# Editing an antibody Fv against peptidylglycine monooxygenase

The target is peptidylglycine monooxygenase from Neoptera, possibly just one domain of it: MQLNLWLLLLLLLSCNGTTYDDSGIFIHYTTKPLSKQAGVILLGTAGYIPPMATEHMDTLCDIQEDKVIHPFAYRTHTHSLGRMVSGYRIRKDESGADQWTLLGKRDPLTPQMFYPVESRDPIRKNDRLAARCTMESNRTRITRIGATNEDEMCNFYLMYYVENGDPLQMKYCFSNGPPLFRWSNSETELNHIPDYDSSHL

The starting antibody Fv is: VH: EVKLQESGAELVKPGASVKLSCKASGYSEGPYNIDWVKQRPGQGLEWIGNINMYSGKTNYNEKFKNKATLTVDTSSSTAYMQLSSLTSDDSAVYYCARLAFLKINGEWERVTFWGQGTSVTVSS VL: DIVMTQSQKFMSTSVGDRVSITCKASQNVRPYVSWYQQKPGKSPKPLIYWAKYRQTGVPDRFTGSRSGTDFTLTISNVQSEDLADYFCEQDYSRPYTFGAGTKLELK

Computed backbone of the complex, before any changes:
């Protein structure tokens, strides 16, 4: 188990520089069948950030596959306007109250790497995954989610493993973002939304 | 150019139902909502609800939850609002509206488009 | 529901004057307030979004501002075509809600 997690960590190398003539990736691998296979889910948004304002960019998806996954690492990514990214597992209890379990919460401007999750509790069918990027714009223009440095990104990556079989088919969890989508929209049927804690360290 | 074309005026009897339409045309970047708004004569505006034109997901003002039913025909980009069990209080102009983000002069702008309104008159 | 209060139902003015129309939100709506102009028999015309940003095609004499939960539409150098009803709207929290309106009239 530790060795397999170690192999996954080695695959997370990133490189940034001005000149590369010998850059590359060292890959440690095995040809043995593994009892535990890893997967990654990207939680992301579209949407728009008003000028000179703070905006919350929310993601929500249901786990529909009948598999139990074991989260172990997360990564956050925004461009320069990001102030906080948080991710949660959501499960309704017997009373109908949503239990928001923190997977990870981080200033996205710290090193771009995978960090250990705050909770390794299993995630199963009918649980929901959610993420929030808190953006703070001091720009005089609208900023949208897009590919350039002048655009933003709202990404929360979750690494997990399965005990048996293949990882989830679901690789992506995209939500439309503000103003079209927010956790507070009535169709989400969410309650006990952690508005403060999801937006602050 | 984004446009919203609403259906024509309706004269209906109390207790009946009416189905209004709002056809969206013009450029659209991704999923969008159509909002419905009521205005009684000489009075302000009330938000009824909206519908996502891609997913068909709806949000209702609780006041109108048992009065209005929102649907969409995605293939024709047409939103519908059915008003049921009509009373004189339902006599109003009904607008559809759409929020869009458009690139104008090289920069994104938030633009709200309104239909021309549909007059519904409930008469005994 | 968030109540948007326009305390002035009518305002009298003259061409060339400056007038300010106010709107107070019952809760924090951040800057998510729009202003609309409506003339008899016409649909609402958007003027201002996010408290202070003018829609394209709206004259520079229309400006919007915010102080906390207080929102203001200011019309400088009023023209005869500016005589209309003016409504604020919040779209921060569902249900979206409108002010009752302020009718701008000539003296």
């Amino acid at each position: 188990m530790q060795l397999n997690l170690w192999l996954l960590l080695l695959l997370l190398l990133s490189c940034n520089g001005t000149t590369y003539d010998d850059s590359g990736i060292f890959i440690h691998y095995t040809t043995k069948p593994l009892s535990k296979q890893a997967g990654v889910i990207l939680l992301g948004t579209a949407g728009y950030i008003p000028p000179m304002a703070t905006e919350h960019m929310d993601t929500l998806c249901d786990i529909q596959e009948d598999k139990v996954i074991h989260p172990f690492a997360y990564r956050t990514h925004t461009h320069s306007l990001g102030r906080m990214v948080s991710g949660y597992r959501i499960r309704k209890d017997e009373s109908g109250a949503d239990q928001w379990t923190l997977l990870g919460k981080r200033d996205p401007l710290t090193p771009q790497m995978f960090y250990p999750v705050e909770s390794r509790d299993p995630i199963r069918k009918n649980d929901r995954l959610a993420a929030r990027c808190t953006m703070e714009s001091n720009r005089t223009r609208i900023t949208r989610i897009g590919a350039t440095n002048e655009d933003e990104m709202c990404n929360f990556y979750l690494m997990y493993y399965v005990e048996n079989g293949d990882p989830l088919q679901m690789k992506y969890c995209f939500s439309n973002g503000p103003p079209l989508f927010r956790w507070s929209n009535s169709e989400t049927e969410l309650n006990h939304i952690p508005d403060y804690d999801s937006s602050h360290l | 150019e984004v446009k919203l074309q609403e259906s024509g005026a309706e004269l209906v009897k109390p207790g009946a139902s009416v189905k209004l339409s709002c056809k969206a045309s013009g450029y659209s970047e991704g999923p969008y909502n159509i909002d419905w708004v009521k205005q009684r004569p000489g009075q302000g505006l009330e938000w009824i609800g909206n519908i996502n034109m891609y997913s068909g997901k709806t949000n209702y003002n609780e006041k109108f939850k048992n009065k209005a039913t929102l649907t969409v025909d995605t293939s024709s980009s047409t939103a519908y609002m059915q008003l049921s069990s009509l009373t004189s209080d339902d006599s109003a102009v009904y607008y559809c509206a759409r929020l869009a983000f458009l690139k104008i002069n090289g920069e994104w702008e938030r633009v709200t488009f309104w239909g021309q309104g549909t007059s519904v008159t409930v008469s005994s | 529901d968030i109540v948007m209060t326009q305390s002035q139902k009518f305002m009298s003015t003259s061409v060339g004057d400056r007038v300010s129309i106010t709107c107070k939100a019952s809760q924090n709506v951040r800057p998510y307030v729009s202003w609309y102009q409506q003339k008899p028999g016409k649909s609402p015309k958007p003027l201002i979004y996010w408290a202070k940003y003018r829609q394209t095609g709206v004259p520079d004499r229309f400006t919007g501002s915010r102080s906390g939960t207080d929102f203001t539409l200011t019309i400088s150098n009023v023209q005869s075509e500016d005589l209309a009803d003016y409504f604020c709207e919040q779209d921060y929290s569902r249900p979206y809600t409108f002010g009752a309106g302020t009718k701008l009239e000539l003296k």

HC and LC mark the binder's heavy and light chains, and residues without either label belong to the target. Numbering runs sequentially along each chain, not by an antibody scheme.

The site is mostly loop, built chiefly from Y48 to E55, R141 to R144, and N176 to E187. At the start, HC F101 and HC W108 lie against Y48 and I142, while LC W50 covers P50, P51 and I142. Among the polar contacts, HC E29 pairs with R144 and LC Y32 with E55.

All structures here, and the outcomes judged at their interfaces, are computed rather than measured. Each mutant is made from the working design, the best so far, and compared with it.

## 1. HC E29W

All told, the HC E29W mutant is predicted to bind far more weakly. The original glutamate, in CDR-H1, forms a salt bridge with R144. Tryptophan replaces that charge with a bulky neutral ring, and the antibody can no longer be placed reliably on the target.

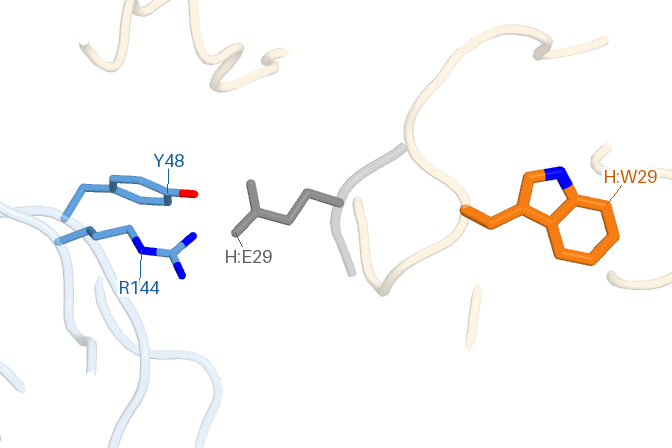
HC E29W is overlaid on the earlier pose near Y48 and R144, with the old side chain gray, the new one orange and target residues blue. Here and below, any dashes link polar atoms that lie close in one sampled model; the discussion ignores those that don't recur across predictions.

## 2. LC Y32R

The CDR-L1 edit LC Y32R sharply weakens predicted binding. The tyrosine rests on P50 and hydrogen-bonds to E55. Arginine could in principle pair with E55, but no convincing complex emerges, so perhaps its flexible chain is a poor substitute for the ring.

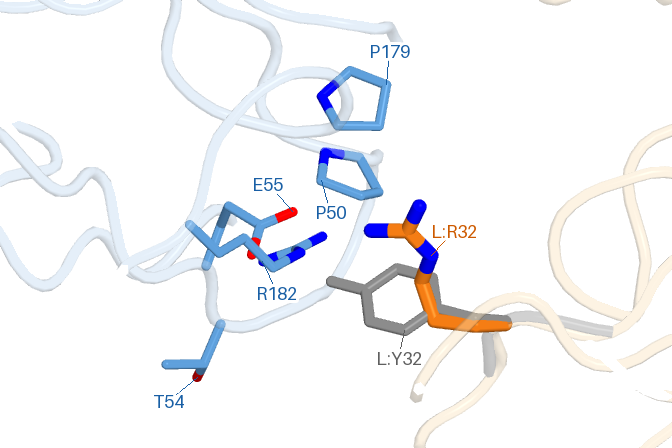
LC Y32R is overlaid on the earlier pose with P50, T54, E55, P179 and R182.

## 3. HC F101Y

Honestly, the HC F101Y mutant looks like a long step backward in the prediction. This CDR-H3 phenylalanine sits among Y48, I142 and P179, where the three stretches of the site meet. The mutant's placement is uncertain, but I suspect this greasy spot offers the added hydroxyl neither room nor a partner.

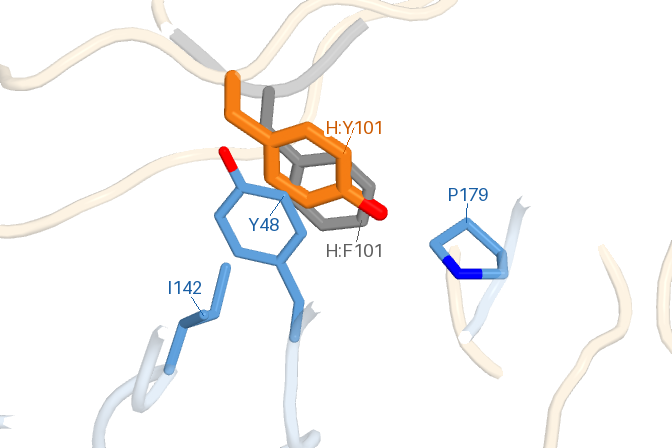
HC F101Y is shown with Y48, I142 and P179.

## 4. HC F101K

Overall, the HC F101K mutant is expected to bind much more weakly. Lysine gives up the ring's packing against Y48, I142 and P179, and no dependable pose results. Burying a charge among those side chains would probably be costly.

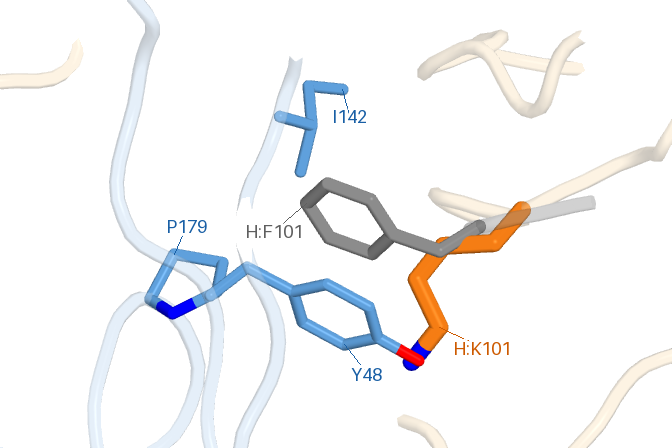
HC F101K is overlaid on the earlier pose beside Y48, I142 and P179.

## 5. HC F101V

In CDR-H3, HC F101V greatly weakens modelled binding. Valine keeps the position hydrophobic but is probably too short to span Y48, I142 and P179 as phenylalanine does. The model is too uncertain to show what it touches instead.

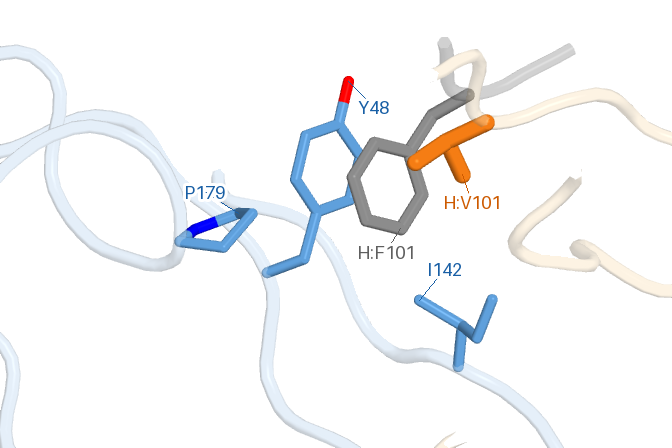
HC F101V appears alongside Y48, I142 and P179.

## 6. HC E29Y

Frankly, the HC E29Y mutant looks like a large setback for predicted binding. Tyrosine can stack against an arginine, but it cannot reproduce the salt bridge to R144. With no trustworthy pose to inspect, the missing charge is my best guess.

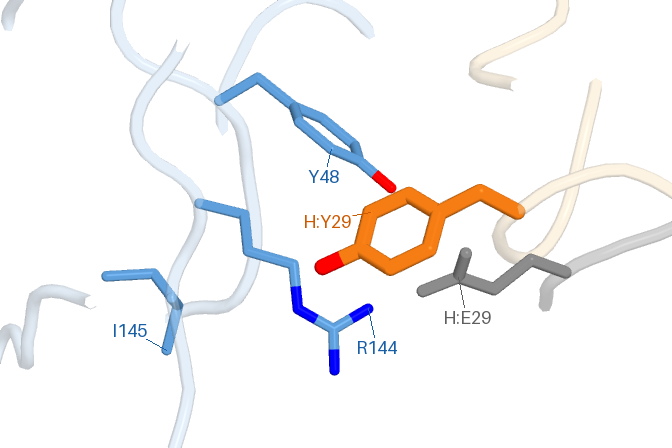
HC E29Y is overlaid on the earlier pose near Y48, R144 and I145.

## 7. HC F101I

On balance, the HC F101I mutant is computed to bind far more weakly. Isoleucine offers Y48, I142 and P179 more surface than valine, yet the docking remains unresolved. Taken with tyrosine, lysine and valine, this suggests a need for a flat, wholly nonpolar ring.

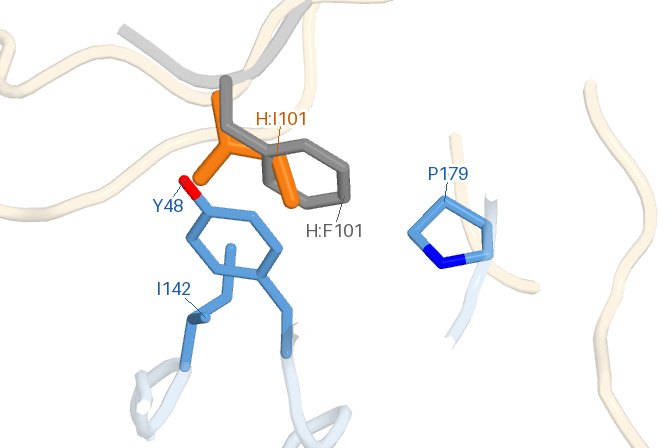
HC F101I is drawn with Y48, I142 and P179.

## 8. HC E29L

The CDR-H1 edit HC E29L severely weakens predicted binding. Leucine is closer to glutamate in size, but it too removes the salt bridge and leaves the pose in doubt. All three replacements lack the negative charge, which points to the R144 pairing more than to crowding.

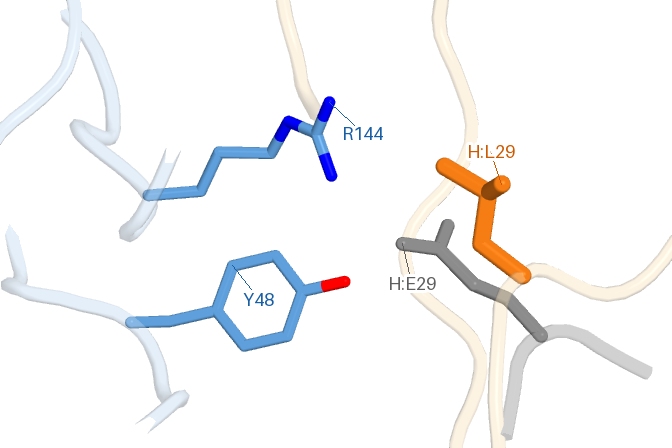
HC E29L is shown with Y48 and R144.

## 9. HC N33W

The HC N33W mutant looks like a major step backward in the model. This CDR-H1 asparagine only grazes L180, and tryptophan yields no credible arrangement of the complex. A light contact need not mean spare room, and the indole may simply not fit.

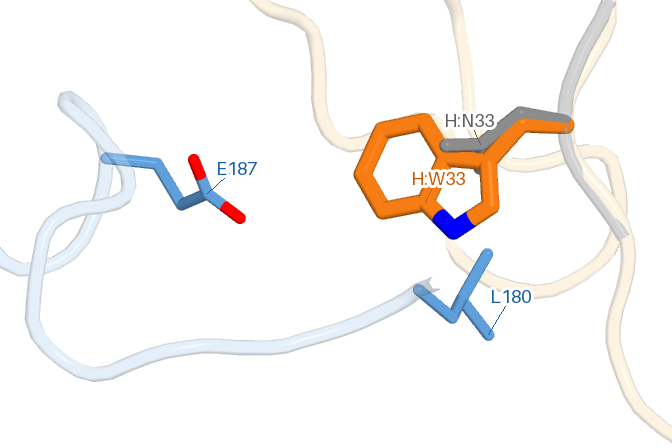
HC N33W is overlaid on the earlier pose near L180 and E187.

## 10. HC Y32W

All told, the HC Y32W mutant is predicted to bind more weakly. The CDR-H1 tyrosine brushes L180, whereas tryptophan finds no lasting contact. Elsewhere, LC R94 gains a hydrogen bond to the L180 backbone and HC N59 loses its bond to S186, possibly a poor trade. The starting Fv is still the working design.

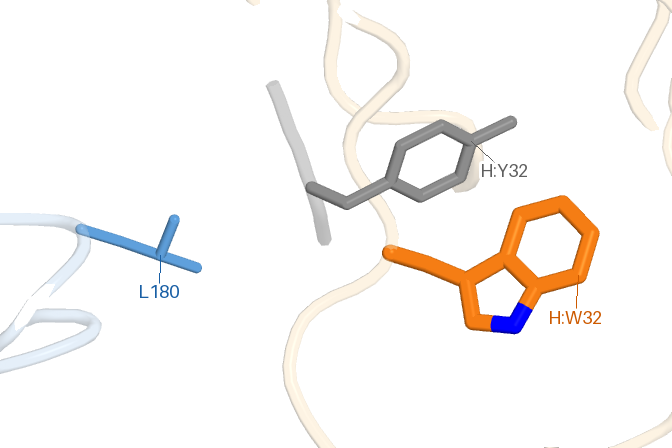
HC Y32W is shown beside L180.

## 11. HC W108F

The CDR-H3 edit HC W108F strengthens predicted binding. Tryptophan lies against Y48, I142 and R144, while phenylalanine keeps I142 and R144 but lets go of Y48. The smaller ring may sit more comfortably, though the contacts alone don't explain the gain. This mutant becomes the working design.

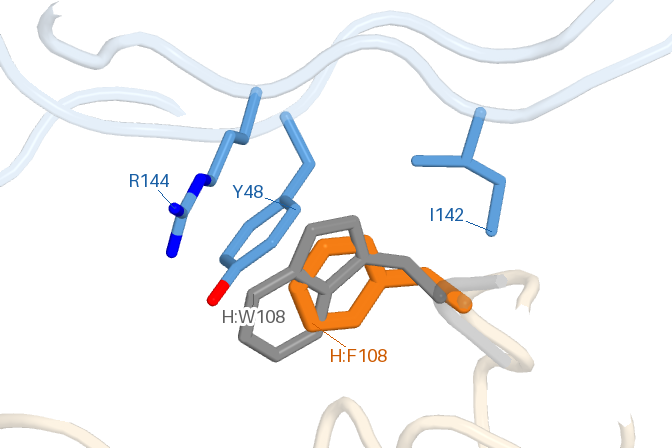
HC W108F is shown with Y48, I142 and R144.

## 12. LC S93N

Honestly, the LC S93N mutant looks like a wash in the prediction. The CDR-L3 serine has no consistent partner, and the longer asparagine just reaches S184, apparently too faintly to matter. The edit is not kept.

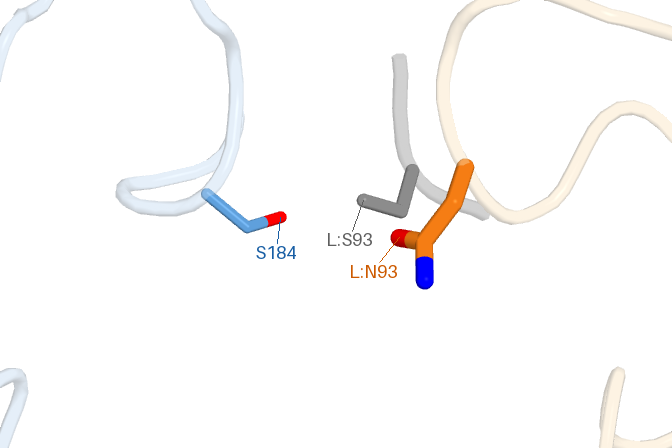
LC S93N is shown near S184.

## 13. LC Y32G

Overall, the LC Y32G mutant is expected to bind far more weakly. In the working design, this tyrosine still hydrogen-bonds to E55. Glycine holds no stable contact and the antibody shifts on the target, suggesting that the side chain helps set its orientation.

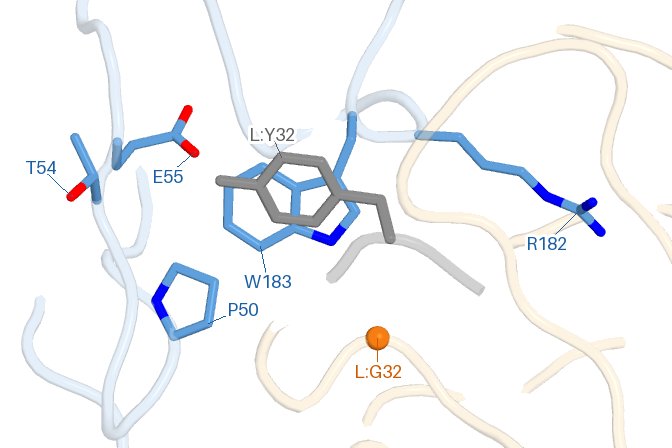
LC Y32G is shown with P50, T54, E55, R182 and W183.

## 14. LC Y32E

In CDR-L1, LC Y32E greatly weakens computed binding. The tyrosine that bonds to E55 becomes a carboxylate that could repel it, and no reliable pose is found. Since arginine and glycine also fare badly, loss of the tyrosine itself is the simpler explanation.

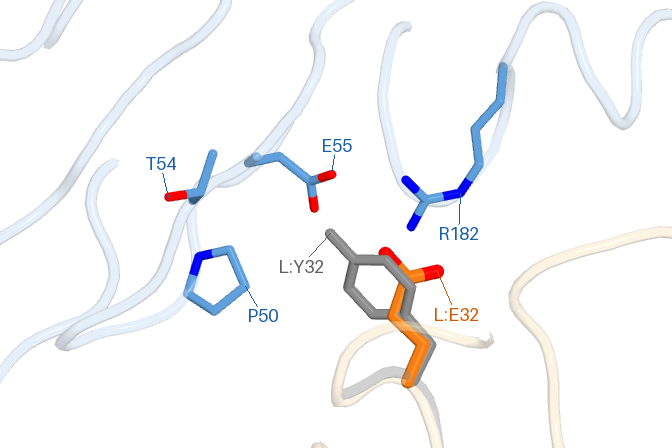
LC Y32E is overlaid on the earlier pose with P50, T54, E55 and R182.

## 15. HC N33A

The HC N33A mutant looks like an improvement in predicted binding. In the working design the asparagine now presses against L180, whereas alanine only skims P179 and L180. The gains lie elsewhere: HC D35 forms a salt bridge with R182, HC N52 meets L180 and HC F101 reaches P178, although LC R94 stops leaning on N185. A smaller side chain plausibly lets this target loop settle closer, which would also fit the poor result with tryptophan. The edit is carried forward.

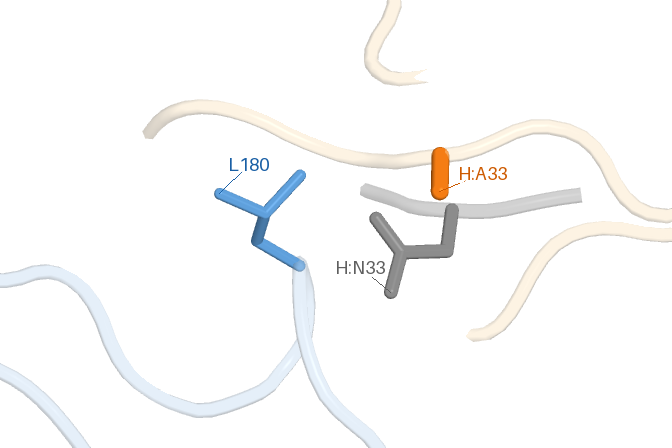
HC N33A is shown beside L180.

## The final design

The best design combines HC W108F and HC N33A: VH: EVKLQESGAELVKPGASVKLSCKASGYSEGPYAIDWVKQRPGQGLEWIGNINMYSGKTNYNEKFKNKATLTVDTSSSTAYMQLSSLTSDDSAVYYCARLAFLKINGEFERVTFWGQGTSVTVSS VL: DIVMTQSQKFMSTSVGDRVSITCKASQNVRPYVSWYQQKPGKSPKPLIYWAKYRQTGVPDRFTGSRSGTDFTLTISNVQSEDLADYFCEQDYSRPYTFGAGTKLELK

It is predicted to bind far better than the start, with moderate confidence in the modelled interface. HC F108 now touches Y48 as well, and LC Y32 lies against W183 instead of bonding to E55.

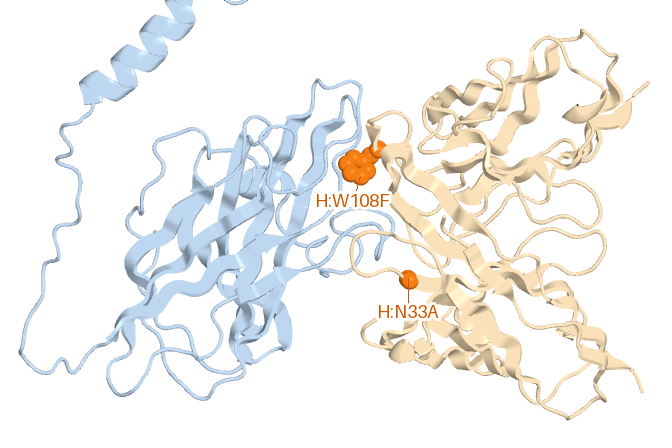
The whole final complex is shown with the target pale blue, the binder pale orange, and the side chains changed by HC N33A and HC W108F as orange spheres.

## What this target wants

The predictions favor aromatic rings over the nonpolar patch: phenylalanine at HC 101 against Y48, I142, P178 and P179, and phenylalanine over tryptophan at HC 108. They also favor tyrosine at LC 32, although its partner varies between models. LC W50 and LC Y53 cover the P50 and P51 region, but no edit tests them.

Around that patch, the models pair acids with the target's arginines. HC E29 takes R144, while HC D35, LC E89 and LC D91, also untested, gather around R182. A small side chain at HC 33 appears to help that loop fit.

The predictions argue against removing the charge at HC 29, replacing the rings at HC 101 or LC 32, and putting tryptophan at HC 32 or HC 33 beside L180.